The target was a transcriptional regulator from Mucilaginibacter: MSEIKHITDFFGQAQADKRLGRVHLSLCMALSTYWQANHCRMPFRVTRKRLMELARIYSTATYHKCIKEMVAFGYIEYKPNYNYYKGTQVRLLSLN

The starting antibody Fv, numbered sequentially along its heavy (H:) and light (L:) chains, was: VH: EVQLQESGPGLVKPGGSLSLSCAASGFTYSIDIMSWVRQTPERGLEWVAYINDDPDDKYAPSTVKGRFTVSRDNAKNTLYLQMNSLTSEDTAVYYCAAHVYLGDTVREYWGQGTLVTVSS VL: DIQMTQSPASLSASVGDRVTITCRASENIDDDLAWYQQKPGKSPKLLVYNADTLAEGVPSRFSGSGSGTDFSLTISSLQPEDFATYYCQHVILTSSTFGSGTKLEIK

All structures and binding effects were predicted by computer, and none was measured.

The first design combined H:D104E+L:D31Y. H:D104 had formed a salt bridge with R41 on the target (target residues carry no prefix), and L:D31 another with K86. With both mutations applied, predicted binding was maintained, so the starting antibody remained the reference, the best design so far. H:E104 kept the bridge to R41, while L:Y31 found no steady partner, suggesting that its bridge to K86 was dispensable.

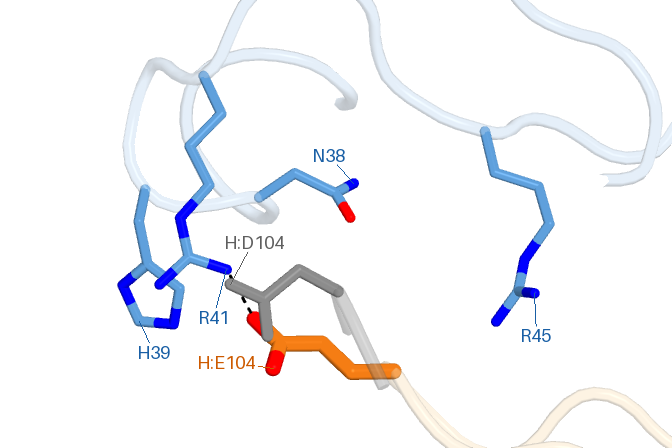
H:D104E near R41 and R45, with the old side chain gray, the new one orange and target residues blue. Throughout, dashed lines are the polar contacts of just the one model drawn; a bond that most other predictions lack is treated as absent in the text.

H:I33Y replaced a CDR-H1 isoleucine that lay against Y84. Predicted affinity held steady, and the reference was unchanged. The tyrosine also rested on Y84, while the contacts of H:Y101 with G87 and L:V91 with N83 were lost. The larger ring apparently fitted without offering a net gain.

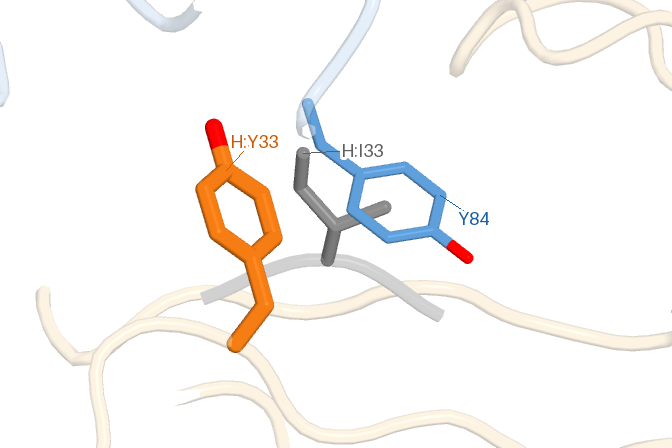
H:I33Y beside Y84.

H:N52T altered a CDR-H2 residue that only grazed N81. The variant was expected to bind on par with the reference and was not kept. Threonine made no lasting contact. Nearby, H:D53 gained a hydrogen bond to T47 and H:D54 leaned on K49, while H:Y101 left G87, changes that may have offset one another.

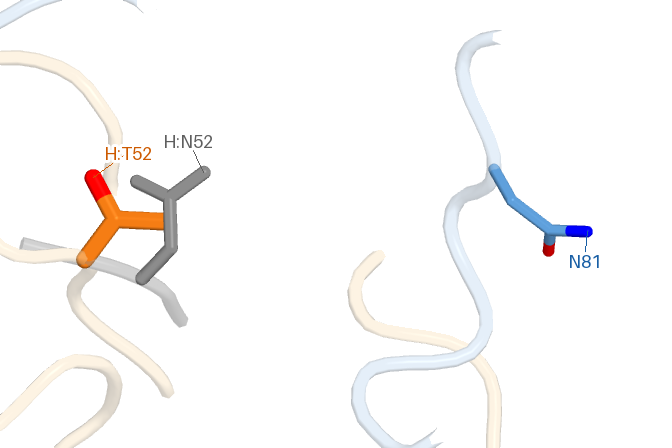
H:N52T beside N81.

Next came L:A34R, at a CDR-L1 alanine that sat against Y85. Its predicted binding was weaker than that of the reference, and it was dropped. The complex could not be modelled reliably. Y85 was already enclosed by L:Y36, L:L46, L:Y49 and H:V106, so a long, charged side chain probably had no room.

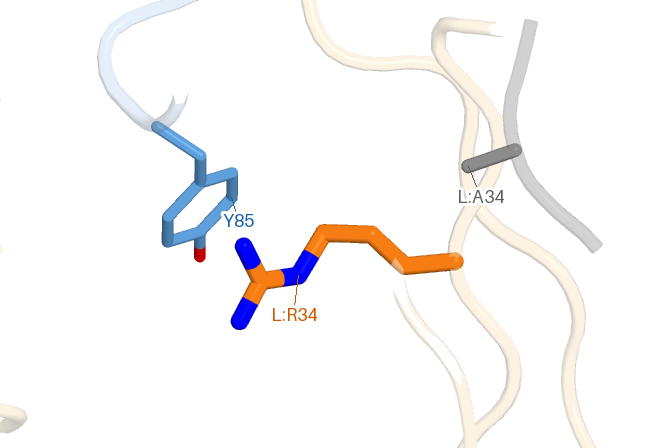
L:A34R beside Y85.

L:A34P changed the same alanine next to Y85. Modelled binding remained comparable, and the alanine stayed. Proline preserved the contact with Y85, consistent with a pocket that accepts compact, nonpolar residues here.

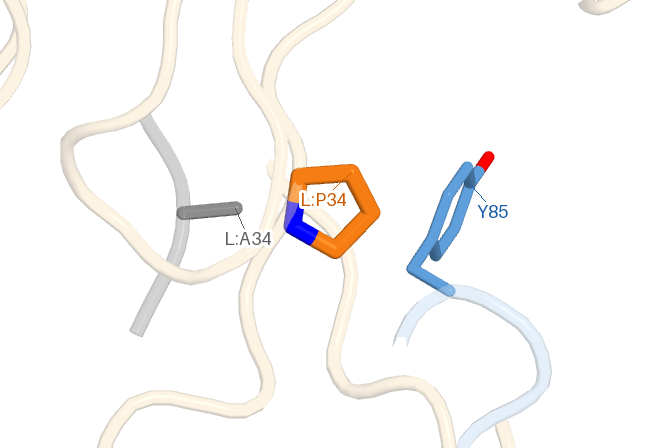
L:A34P beside Y85.

H:D53Y replaced a CDR-H2 aspartate in marginal contact with K49. With this mutation, binding was predicted to be reduced, and the design was set aside. No dependable pose emerged, so contacts could not explain the result. Losing an acid near this basic part of the target, or adding bulk, may have been responsible.

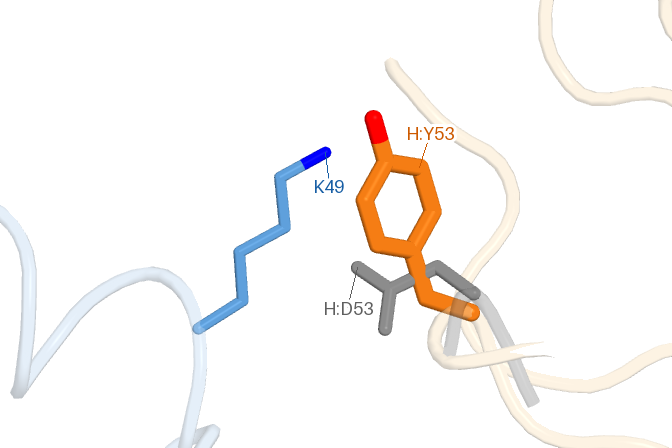
H:D53Y near K49, with the variant laid onto the earlier design's pose.

Through L:N50W, a CDR-L2 asparagine lying against K86 became tryptophan. Predicted affinity fell, and the reference stood. The binding geometry was again uncertain, though a large indole plausibly crowded the target loop carrying Y85 and K86.

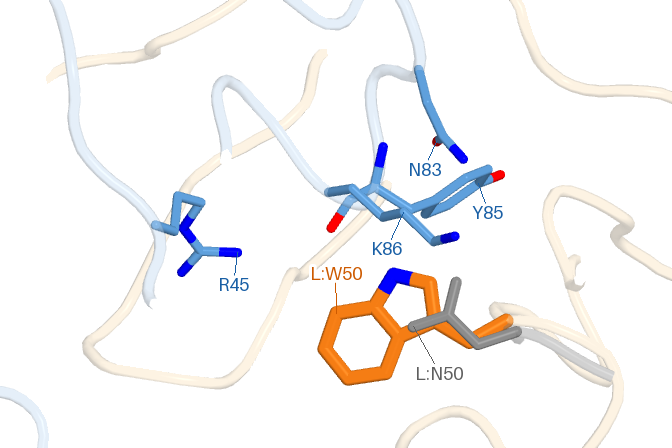
L:N50W with R45, N83, Y85 and K86.

H:H99L+L:I92D changed both CDR3 loops, where H:H99 had touched Y84 and Y85 and L:I92 had touched Y82. The variant was expected to bind more strongly and became the reference. H:L99 lay against the same tyrosines, while L:D92 only brushed Y82. Elsewhere, H:D53 settled against K49 and H:Y101 lost G87. Leucine may have suited the aromatic rings better than a polar histidine, and aspartate may have complemented the basic target, but the pair did not reveal which mattered.

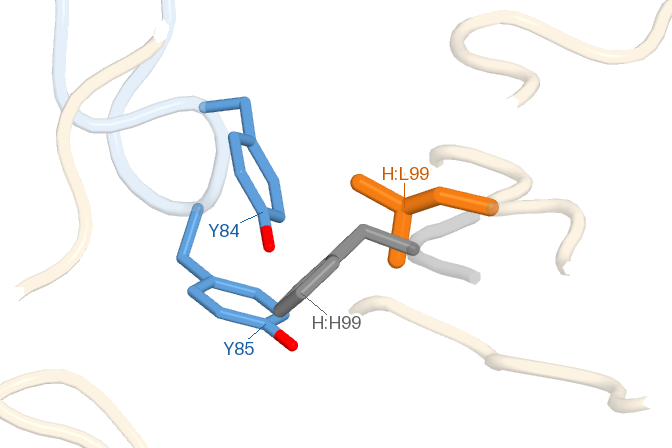
H:H99L beside Y84 and Y85.

L:L93K was assessed next. This CDR-L3 leucine had contacted Y82 and Y84 and shared a backbone-to-backbone hydrogen bond with Y82. Predicted binding was stronger than that of the reference, and the lysine was carried forward. It retained the hydrogen bond and the packing on Y82 but no longer reached Y84, and L:T94 also came away from Y82. The contacts did not explain the gain, although lysine can lay its aliphatic stem on a ring while leaving its charge in water.

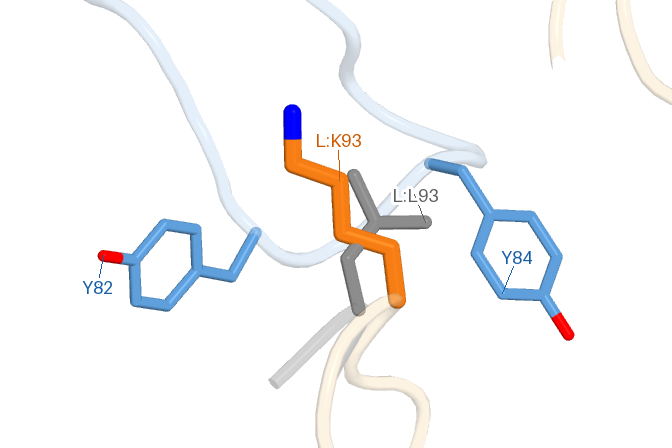
L:L93K beside Y82 and Y84.

H:L102F+L:K93N changed a CDR-H3 leucine that barely reached R45, along with the new lysine on Y82. Modelled binding deteriorated, and neither mutation was kept. H:F102 still only skimmed R45, L:N93 held the same contacts as lysine, and L:T94 returned to Y82. Neither the contacts nor the pairing identified the cause. The backbone bond to Y82 had persisted with leucine, lysine and asparagine alike.

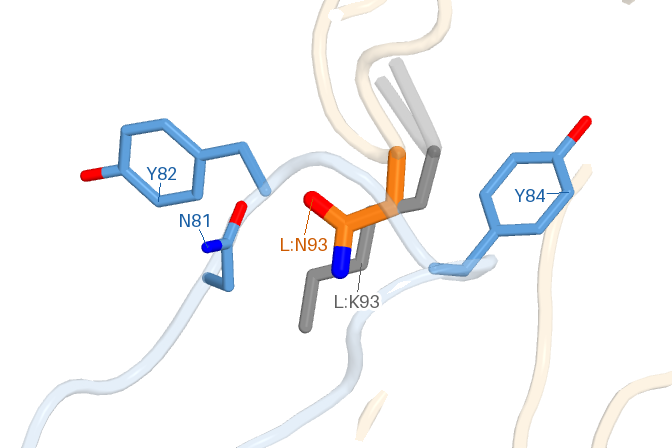
L:K93N with N81, Y82 and Y84.

L:D31G removed the CDR-L1 side chain that formed a salt bridge with K86. With glycine in place, predicted binding was maintained, and the reference did not change. The bridge disappeared, leaving only a faint contact with N83. Neighboring L:D32, which also paired with K86 in the reference, probably sufficed.

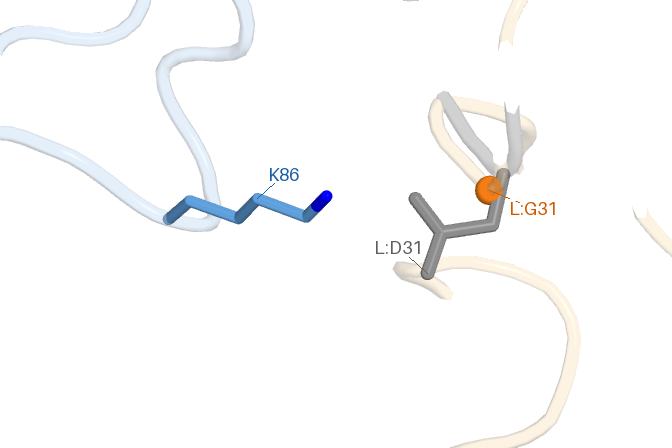
L:D31G near K86.

Through L:D31Q, the same partner of K86 became a neutral amide. Predicted affinity held steady, and the aspartate was retained. Glutamine likewise just grazed N83. Tyrosine, glycine and glutamine had now all been tolerated, implying that this position contributed little.

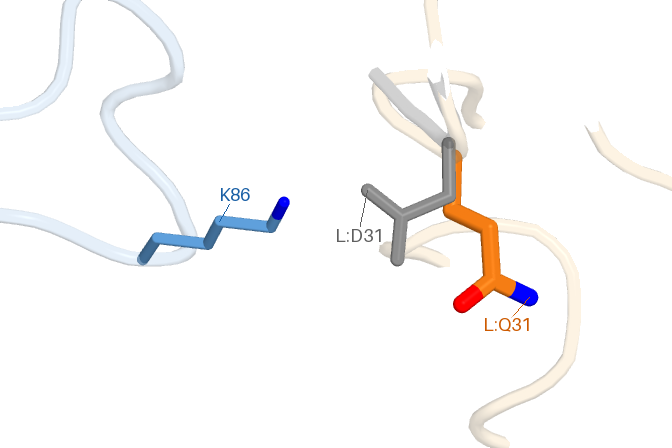
L:D31Q near K86.

H:D104E+L:D92I lengthened the acid paired with R41 and restored the original isoleucine against Y82. The variant was expected to bind more weakly than the reference and was discarded. H:E104 kept its salt bridge, packed against R41 and added a backbone hydrogen bond to N38, while L:I92 still touched Y82. However, L:Q89 lost its hydrogen bond to Y84, and L:V91 lost contact with N83. Since H:D104E had been tolerated in the first design, losing L:D92 was the likelier cause, though neither mutation was tested alone.

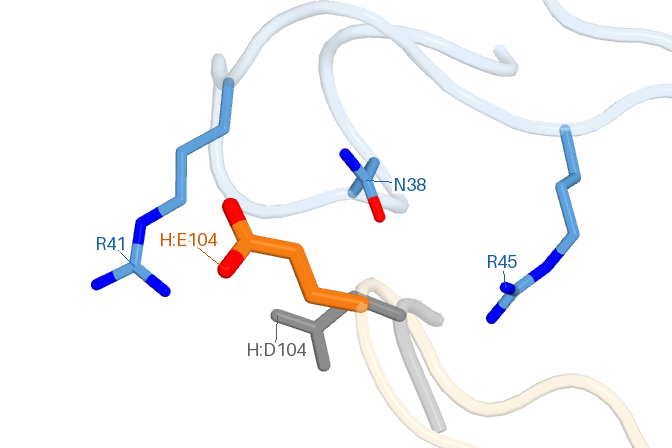
H:D104E with N38, R41 and R45.

H:Y101G took away a CDR-H3 tyrosine that rested on R45 and T47 and hydrogen-bonded to the backbone of Y84. Its predicted binding was weaker, so the tyrosine stayed. Glycine made no stable contact, and the backbone hydrogen bonds from H:G103 and H:T105 to R45 vanished too. The ring probably both linked these parts of the target and held CDR-H3 in shape.

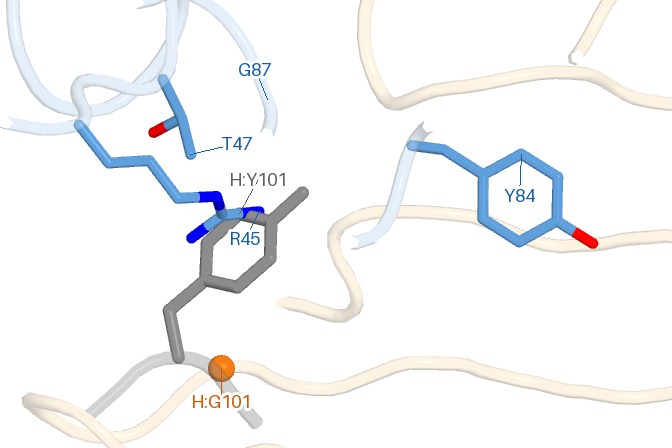
H:Y101G with R45, T47, Y84 and G87.

H:D54R reversed the charge of a CDR-H2 aspartate that lay against R48 and formed a salt bridge with it. Modelled binding improved, and this design became the reference. The arginine sat close to the like-charged R48 but packed against K49 and M52 on the same helix, while H:D56 took over the salt bridge. H:E108 also gained packing on Y85, and H:I33 lost Y84. The longer reach along the helix, with another acid covering R48, likely outweighed the repulsion.

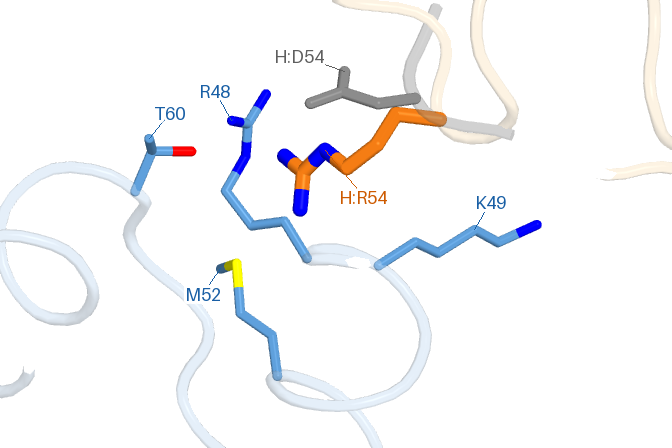
H:D54R with R48, K49, M52 and T60.

H:V106I enlarged a CDR-H3 valine that touched Y85. With this mutation, predicted binding was maintained, and the valine was kept. Isoleucine made the same contact, so the extra methylene group apparently added little.

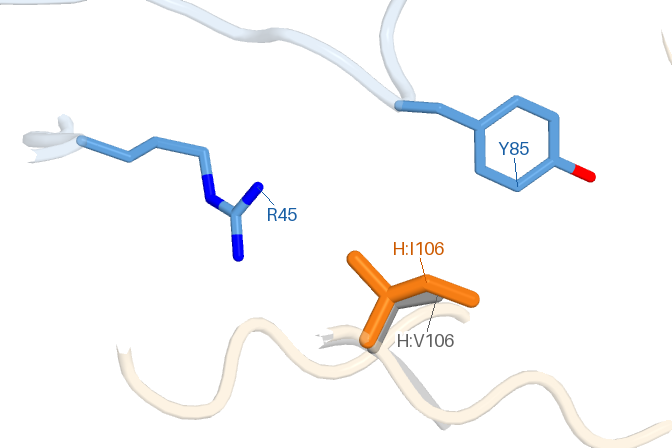
H:V106I with R45 and Y85.

The best design overall carried H:D54R+H:H99L+L:I92D+L:L93K. It was predicted to bind far better than the starting antibody, with a confidently modelled interface: VH: EVQLQESGPGLVKPGGSLSLSCAASGFTYSIDIMSWVRQTPERGLEWVAYINDRPDDKYAPSTVKGRFTVSRDNAKNTLYLQMNSLTSEDTAVYYCAALVYLGDTVREYWGQGTLVTVSS VL: DIQMTQSPASLSASVGDRVTITCRASENIDDDLAWYQQKPGKSPKLLVYNADTLAEGVPSRFSGSGSGTDFSLTISSLQPEDFATYYCQHVDKTSSTFGSGTKLEIK

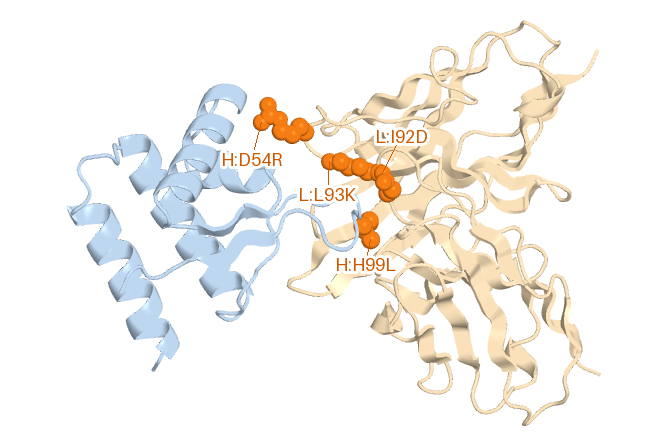
The final complex, with the target pale blue, the binder pale orange and side chains that differ from the start as orange spheres.

Overall, the predictions favored a close fit around the target loop from Y82 to K86. Nonpolar and aromatic side chains at H:Y50, H:L99, H:V106, L:L46, L:Y49 and L:V91 surrounded Y84 and Y85, with hydrogen bonds from L:Q89 to Y84 and from L:Y36 and H:E108 to Y85. Beside Y82, lysine was preferred over leucine at L:93, and aspartate probably over isoleucine at L:92. The tyrosine at H:101 appeared to anchor CDR-H3 on R45.

The target's basic residues were met by acids, with H:D104 at R41, H:D56 at R48, H:D53 near K49 and L:D32 at K86. Not every salt bridge mattered, however: L:31 tolerated varied residues, and H:54 did better as an arginine reaching K49 and M52 while H:D56 paired with R48. The predictions argued against stripping the side chain from H:101 and against bulky replacements at L:34, L:50 and H:53, where the position called for something compact.